Researcher: The target is a DUF218 domain-containing protein from Alphaproteobacteria: MQHFVLTLPQATTGAIQYTDGIVVVTGGQQRLDDGLELLTAGKAERMLISGVGEGVNRAVLVQELGLDDREAGALFCCVELDFTADNTRGNAAATKQWAGEHGMRSVRLVTASYHMPRALVVFAREMPDLDIYQWAVMPEDLQIQNWWFDRAMFRLLSREYVKYLAETISI

The starting design is an 81-residue minibinder: MTLPERAIAIAIPFFAPVFKLAAEKNKAPGQTPAEWYAENYPFMREVFFDALDIVEDKFGVTISDEERQRYFNQVLERLKQ

Computed backbone of the complex, before any changes:
């Protein structure tokens, strides 16, 4: 676990390469704002939000995220919502179908830092010919560097590690 | 071994160092690691049982309460090393 935590990706900064698509995995209250910022900055033409909960639509997202006019415009023109995924394999399946429908060769995967190792294993297995670029989000309420002091963090990282292990031994 | 058995066999030696680290970082001045483990036994058991729940869900198996405790006892034995 200490090694696993130490190898988690840091928040991404600096110049970002263009990709055909952006995929946001919503395994928690994470950084749709980062995905929309990348999209509105022209870093991809399309975005998929995978694992959208029941009752969520574009209008709800505009309100709940407090989107400005530019971000809302991008959401309505260029973002697809996937309601079918309820786990990481479901996210990969939705991404595979969506990328295939649009002829994509590259995507930027946006998810929480603690989830990235497991997400990459699952996505690479499902889409071996798709170039996947990481965009790790560090949630503000997450103190990964001091995880051993926080029982909730301890449980979260322990669960992610075991899920990651289960994926790797399935190969 | 079956895949769920392999996952458990890997998880057991993994969680012992993790709990040792948690004890080292959190124990009070003068508290021994063994005293910390005893004080935090319910927490450690809960964390490890979460791992067993994940194995059950991933591989579609059932791990009995007796088996769960037997596996957790193996983690506890490693804490003594």
């Amino acid at each position: 676990m200490q090694h696993f935590v130490l190898t988690l990706p840091q928040a991404t900064t600096g110049a970002i390469q263009y990709t055909d698509g952006i995929v946001v995995v919503t395994g928690g209250q994470q950084r749709l704002d980062d995905g929309l910022e990348l999209l509105t900055a022209g870093k991809a033409e399309r975005m998929l939000i995978s694992g959208v909960g029941e009752g969520v639509n574009r209008a709800v997202l505009v309100q709940e995220l407090g989107l400005d006019d530019r971000e809302a415009g991008a959401l309505f023109c260029c973002v697809e919502l996937d309601f079918t995924a309820d786990n990481t394999r479901g996210n990969a399946a939705a991404t595979k179908q969506w990328a295939g429908e649009h002829g994509m060769r590259s995507v930027r995967l946006v998810t929480a830092s603690y989830h990235m190792p497991r997400a990459l294993v699952v996505f690479a297995r499902e889409m071996p010919d798709l170039d996947i670029y990481q965009w790790a989000v560090m949630p503000e309420d997450l103190q990964i560097q001091n995880w051993w002091f926080d029982r909730a963090m301890f449980r979260l990282l322990s669960r992610e590690y075991v899920k990651y292990l289960a994926e790797t031994i399935s190969i | 071994m079956t895949l769920p058995e392999r996952a458990i066999a890997i998880a057991i030696p993994f969680f012992a160092p993790v709990f040792k680290l948690a004890a080292e970082k959190n124990k009070a001045p003068g508290q021994t690691p063994a005293e910390w483990y005893a004080e935090n036994y319910p927490f450690m058991r809960e964390v490890f049982f979460d791992a067993l729940d994940i194995v059950e869900d991933k591989f579609g198996v059932t791990i009995s309460d007796e088996e769960r405790q037997r596996y957790f006892n193996q983690v506890l034995e490693r804490l003594k090393q």

Where do they meet?

Modeller: Binder helices 1 and 2 lie against a helical surface running from target W147 to S170, with target M1, Q2 and R89 alongside. Every structure here is computed, and every binding outcome is inferred from those structures rather than measured.

Researcher: What does F to Q at binder position 43 do?

Modeller: Predicted binding is far weaker than for the starting design. F43, on helix 2, rests against target R151 and F154, and with glutamine the binder cannot be placed reliably. An amide probably cannot replace the ring's broad nonpolar face.

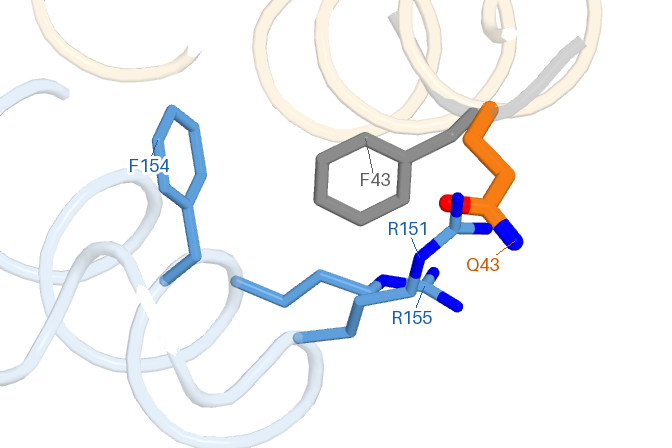
F to Q at position 43 is overlaid on the earlier pose, with the old side chain gray, the new orange, and target R151, F154 and R155 blue. In every panel, a dashed line is a polar contact in that particular model; the discussion ignores those that don't recur across predictions.

Researcher: And F to V at position 15, on helix 1?

Modeller: That is expected to hurt. F15 covers target S158 and V162, while the variant's placement is uncertain. Valine is also hydrophobic, but may be too short to reach them.

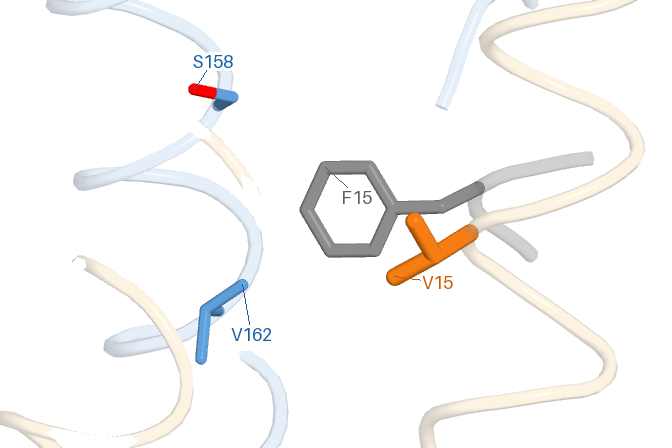
F to V at position 15 appears with target S158 and V162.

Researcher: What about K to Q at position 58, on helix 2?

Modeller: Predicted binding is about the same. Glutamine keeps lysine's contact with target A166, losing both a salt bridge to target E167 and an unfavorable closeness to the positive target R89. Those changes may cancel.

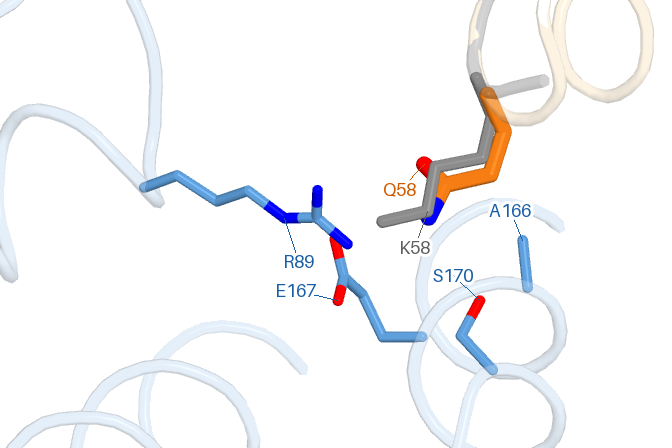
K to Q at position 58 appears with target R89, A166 and E167.

Researcher: And K to D at position 58?

Modeller: It is far inferior by the score, with no dependable bound arrangement. Aspartate would put negative charge where lysine pairs with target E167, plausibly turning attraction into repulsion.

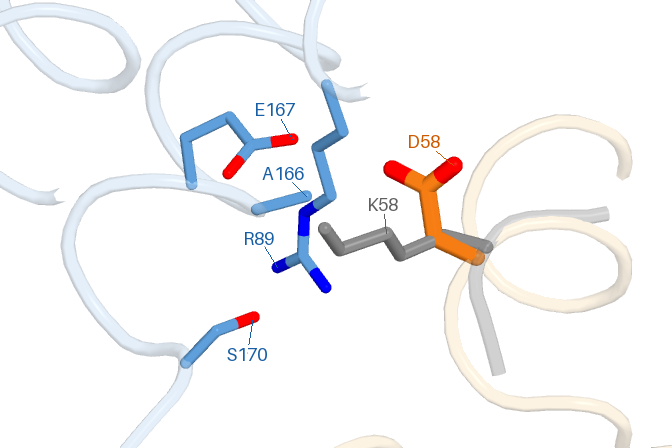
K to D at position 58 appears with target R89, A166 and E167.

Researcher: How does L to Y at position 3 fare?

Modeller: It is level by the score. Leucine, early in helix 1, only grazes target I169. Tyrosine makes fuller contact, but that apparently adds little, so L3 stays.

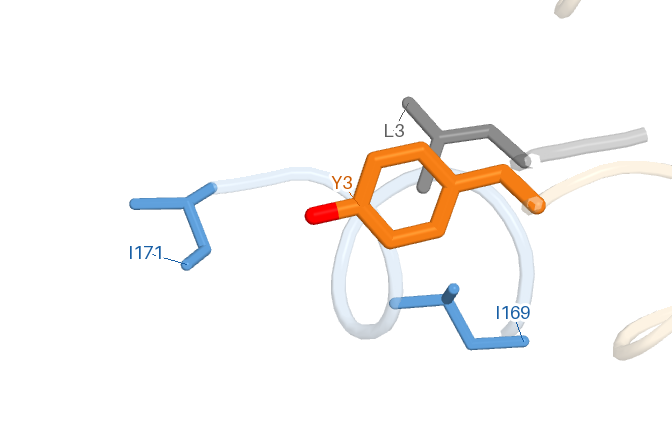
Target I169 and I171 accompany L to Y at position 3.

Researcher: What about F to Y at position 14?

Modeller: Little change in binding is expected. Both rings sit against target M1 and Y161 from helix 1. Tyrosine adds a hydrogen bond to the M1 backbone, which may merely repay the cost of taking its hydroxyl out of water.

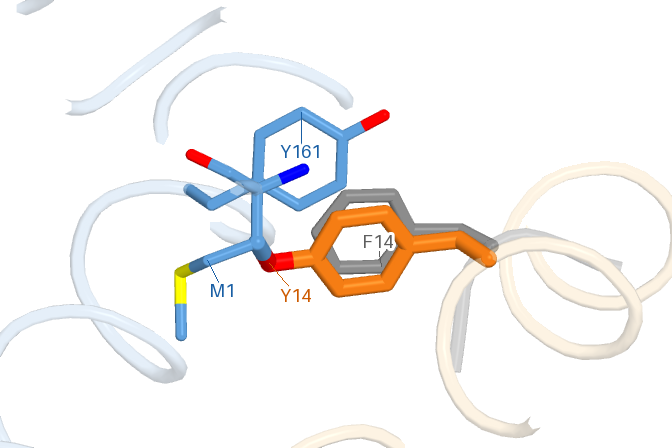
F to Y at position 14 appears with target M1 and Y161.

Researcher: And E to W at position 46, on helix 2?

Modeller: The variant is about as likely to bind, by the model. Glutamate lies against target R155 and forms a salt bridge with it. Tryptophan keeps only the packing, though a large ring against arginine may compensate.

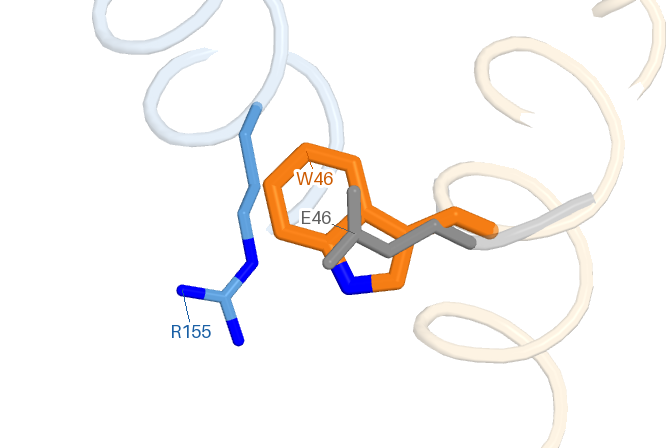
E to W at position 46 is drawn beside target R155.

Researcher: What does K to I at position 58 give?

Modeller: Predicted binding is much weaker, and the complex is too uncertain to read. Isoleucine cannot replace lysine's salt bridge to target E167 or offer hydrogen bonds as glutamine can, so a branched nonpolar group may fit poorly here.

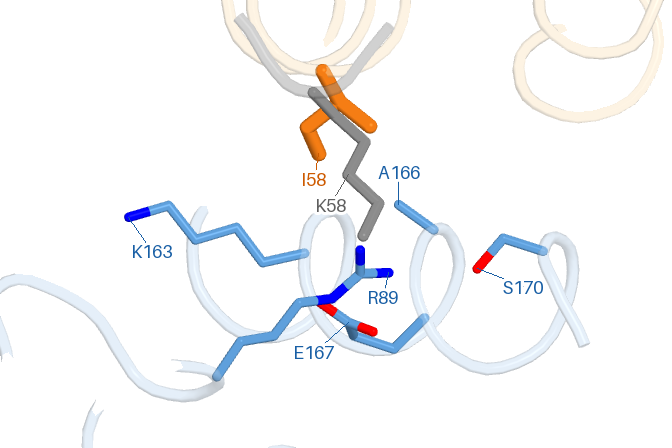
K to I at position 58 appears with target K163, A166 and E167.

Researcher: And D to F at position 50?

Modeller: This substitution is expected to hurt badly. D50, on helix 2, forms a salt bridge with target R155, and the variant has no trustworthy placement. Removing a negative charge from this arginine-rich patch could be responsible, as could the added bulk.

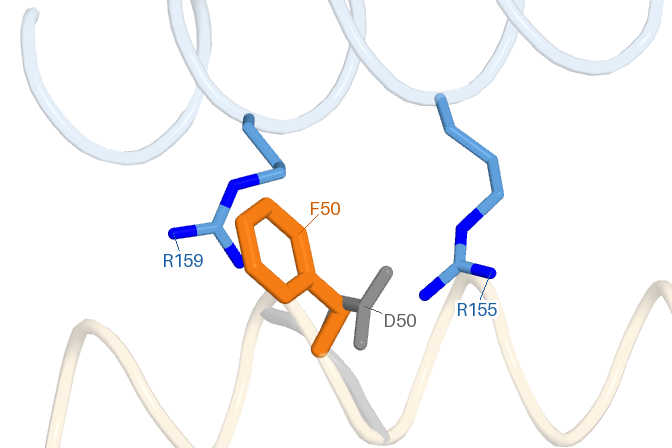
D to F at position 50 is overlaid on the earlier pose beside target R155 and R159.

Researcher: What happens with I to E at position 54?

Modeller: The design is less likely to bind, by the model. I54, on helix 2, nestles against target R159, V162 and K163. Glutamate gains a salt bridge to R159 and still meets K163, but loses V162, suggesting that nonpolar coverage matters more.

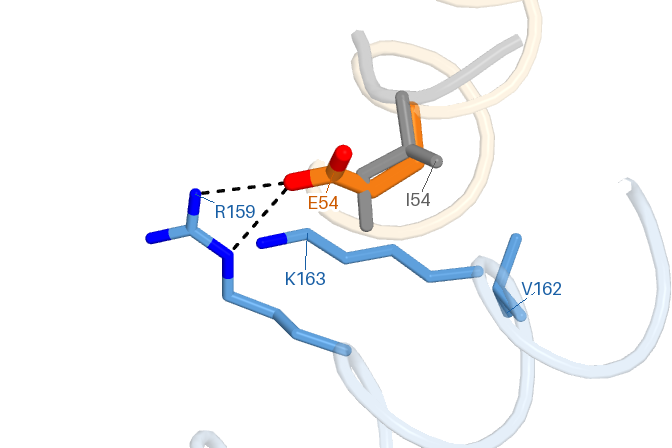
I to E at position 54 appears with target R159, V162 and K163.

Researcher: And F to N at position 43?

Modeller: By the score, it is far inferior. As with glutamine, no reliable complex emerges, which supports the idea that target R151 and F154 need a large hydrophobic partner.

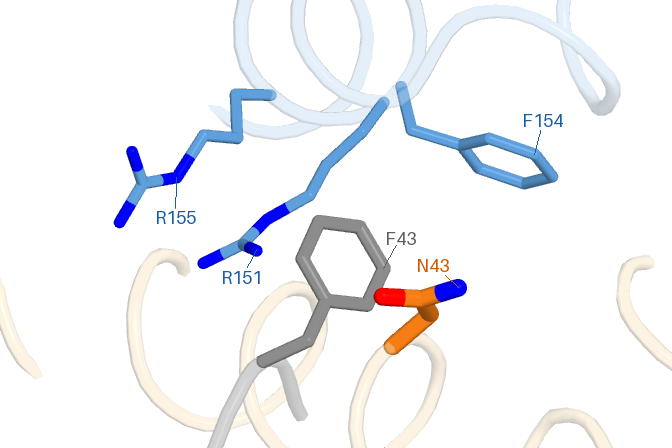
Target R151, F154 and R155 accompany F to N at position 43.

Researcher: How about I to D at position 54?

Modeller: Predicted binding is weaker. Aspartate also pairs with target R159, keeps K163 and gives up V162. Binder V47 gains contact with target R155, apparently too little to make up for isoleucine's packing.

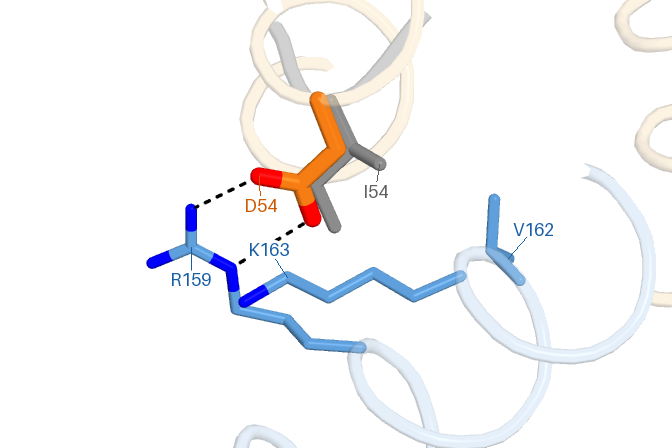
I to D at position 54 appears with target R159, V162 and K163.

Researcher: What does the trial of N to W at position 40 show?

Modeller: It is superior by the score, replacing the starting design as the best design so far. N40, on helix 2, hydrogen-bonds to target R151, whereas tryptophan only brushes target W148 and R151. These contacts do not explain the gain.

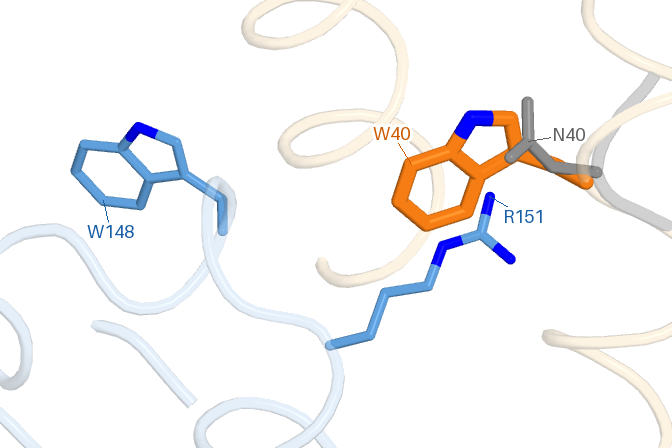
N to W at position 40 appears with target W148 and R151.

Researcher: With W40 in place, what about K to H at position 58?

Modeller: Predicted binding is stronger, and H58 is carried forward. The salt bridge to target E167 goes, but histidine lies against target A166 and E167 and hydrogen-bonds to the A166 backbone and target S170. Its compact polar ring seems to supply packing and hydrogen bonding together.

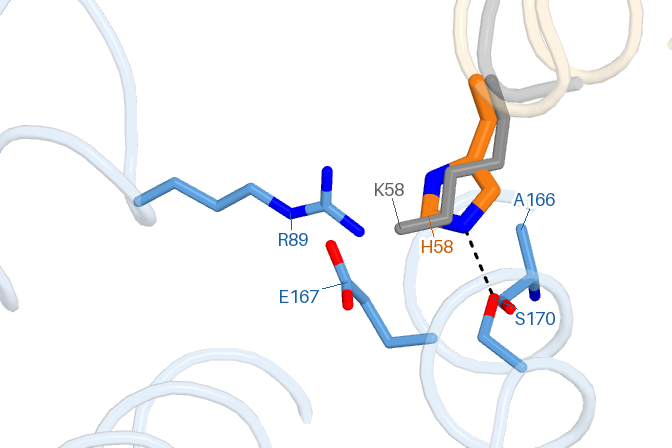
K to H at position 58 appears with target A166, E167 and S170.

Researcher: And adding E in place of F, that is, F to E at position 14?

Modeller: That is expected to help, and it joins the best design so far. Glutamate keeps contact with target Y161 and trades packing against target M1 for a hydrogen bond to its backbone. Binder F15 now reaches M1, binder V18 reaches target Q2, and binder L21 shifts from target W147 to W148. Tyrosine also bonds to that backbone without benefit, so the negative charge or the repacking may be what counts.

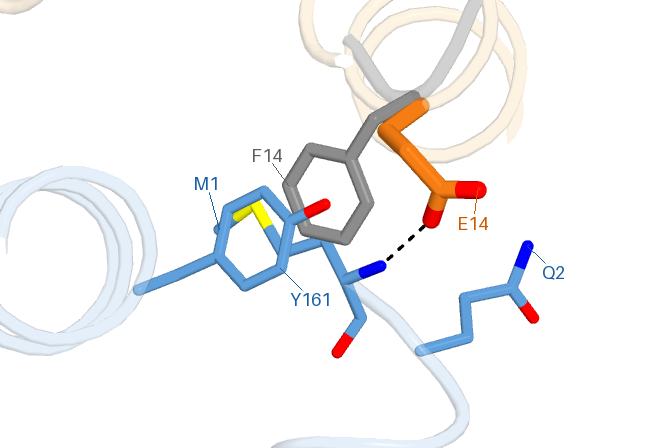
F to E at position 14 appears with target M1, Q2 and Y161.

Researcher: What does V to I at position 55 do?

Modeller: It leaves predicted binding essentially unchanged, so V55 stays. Valine, on helix 2, scarcely reaches target V162. Isoleucine closes the gap, perhaps redundantly, since binder F15, A51 and I54 already cover that residue.

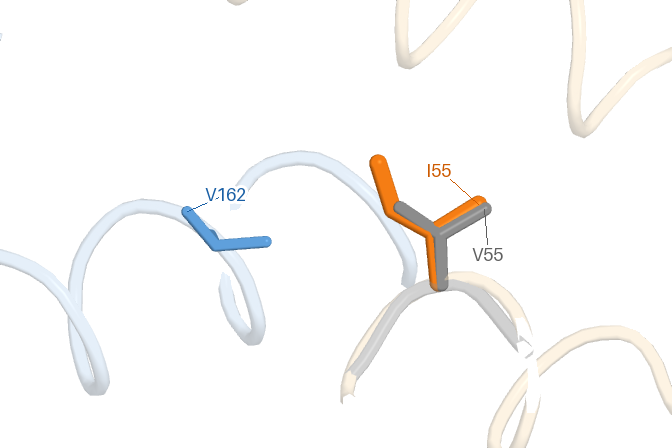
V to I at position 55 is drawn beside target V162.

Researcher: And E to L at position 46?

Modeller: The two are comparable by the score, and E46 stays. Leucine swaps the salt bridge with target R155 for packing, while binder D50 picks up a bridge to R155 and binder V18 meets target W148. These gains may offset the loss.

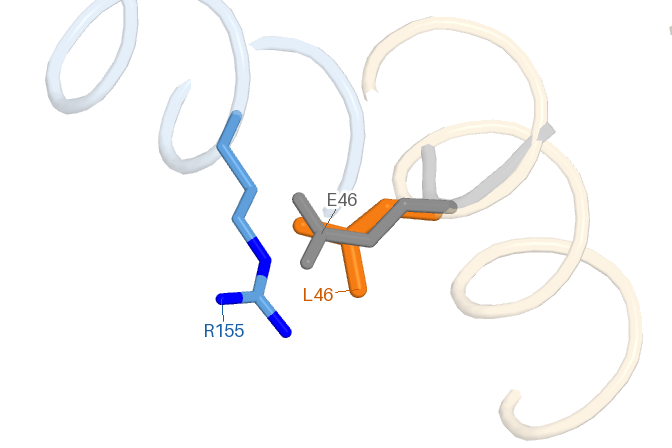
E to L at position 46 is drawn beside target R155.

Researcher: What about F to L at position 59?

Modeller: That variant is far less likely to bind, by the model. F59, on helix 2, presses against target A166 and I169, while leucine holds no consistent contact. Binder H58 also loses its hydrogen bond to target S170, so the ring may steady this whole end of the helix.

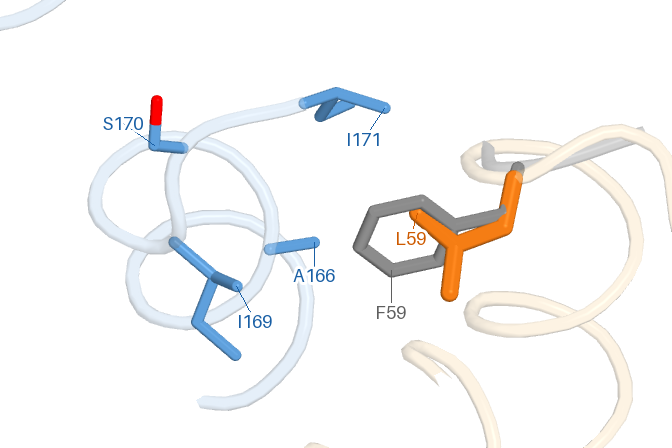
F to L at position 59 appears with target A166, I169 and S170.

Researcher: Which design is best overall?

Modeller: The one combining N to W at position 40, K to H at position 58 and F to E at position 14, whose predicted binding is far stronger than at the start: MTLPERAIAIAIPEFAPVFKLAAEKNKAPGQTPAEWYAEWYPFMREVFFDALDIVEDHFGVTISDEERQRYFNQVLERLKQ

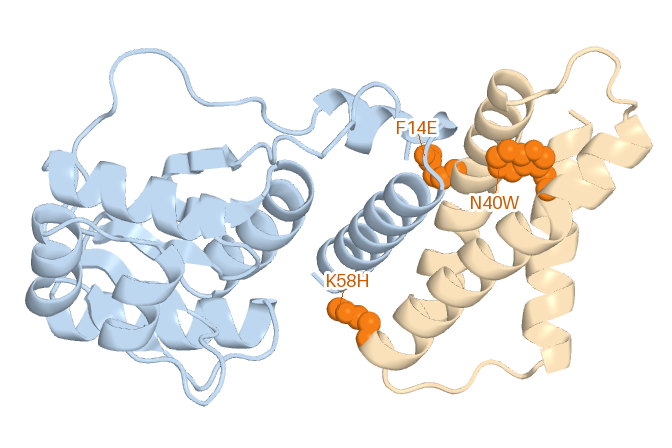
The final complex shows the target pale blue, the binder pale orange and the substituted side chains as orange spheres.

Researcher: So what does this target want from a binder?

Modeller: The predictions favor large hydrophobic side chains along the interface: binder F43 against target R151 and F154, binder F15 and I54 around target V162, and binder F59 against target A166 and I169. Around these, they favor well-placed polar groups: binder E14 at the target M1 backbone, binder D50 by target R155 and R159, and binder H58 by target A166 and S170. Binder W40 is favored for unclear reasons, while positions 3, 46 and 55 tolerate the substitutions tried.

They argue against shrinking the binder's rings at 15 and 59, or placing amides at 43, phenylalanine at 50, or aspartate or isoleucine at 58. They also disfavor acids at 54, where a new salt bridge comes at the price of hydrophobic contact.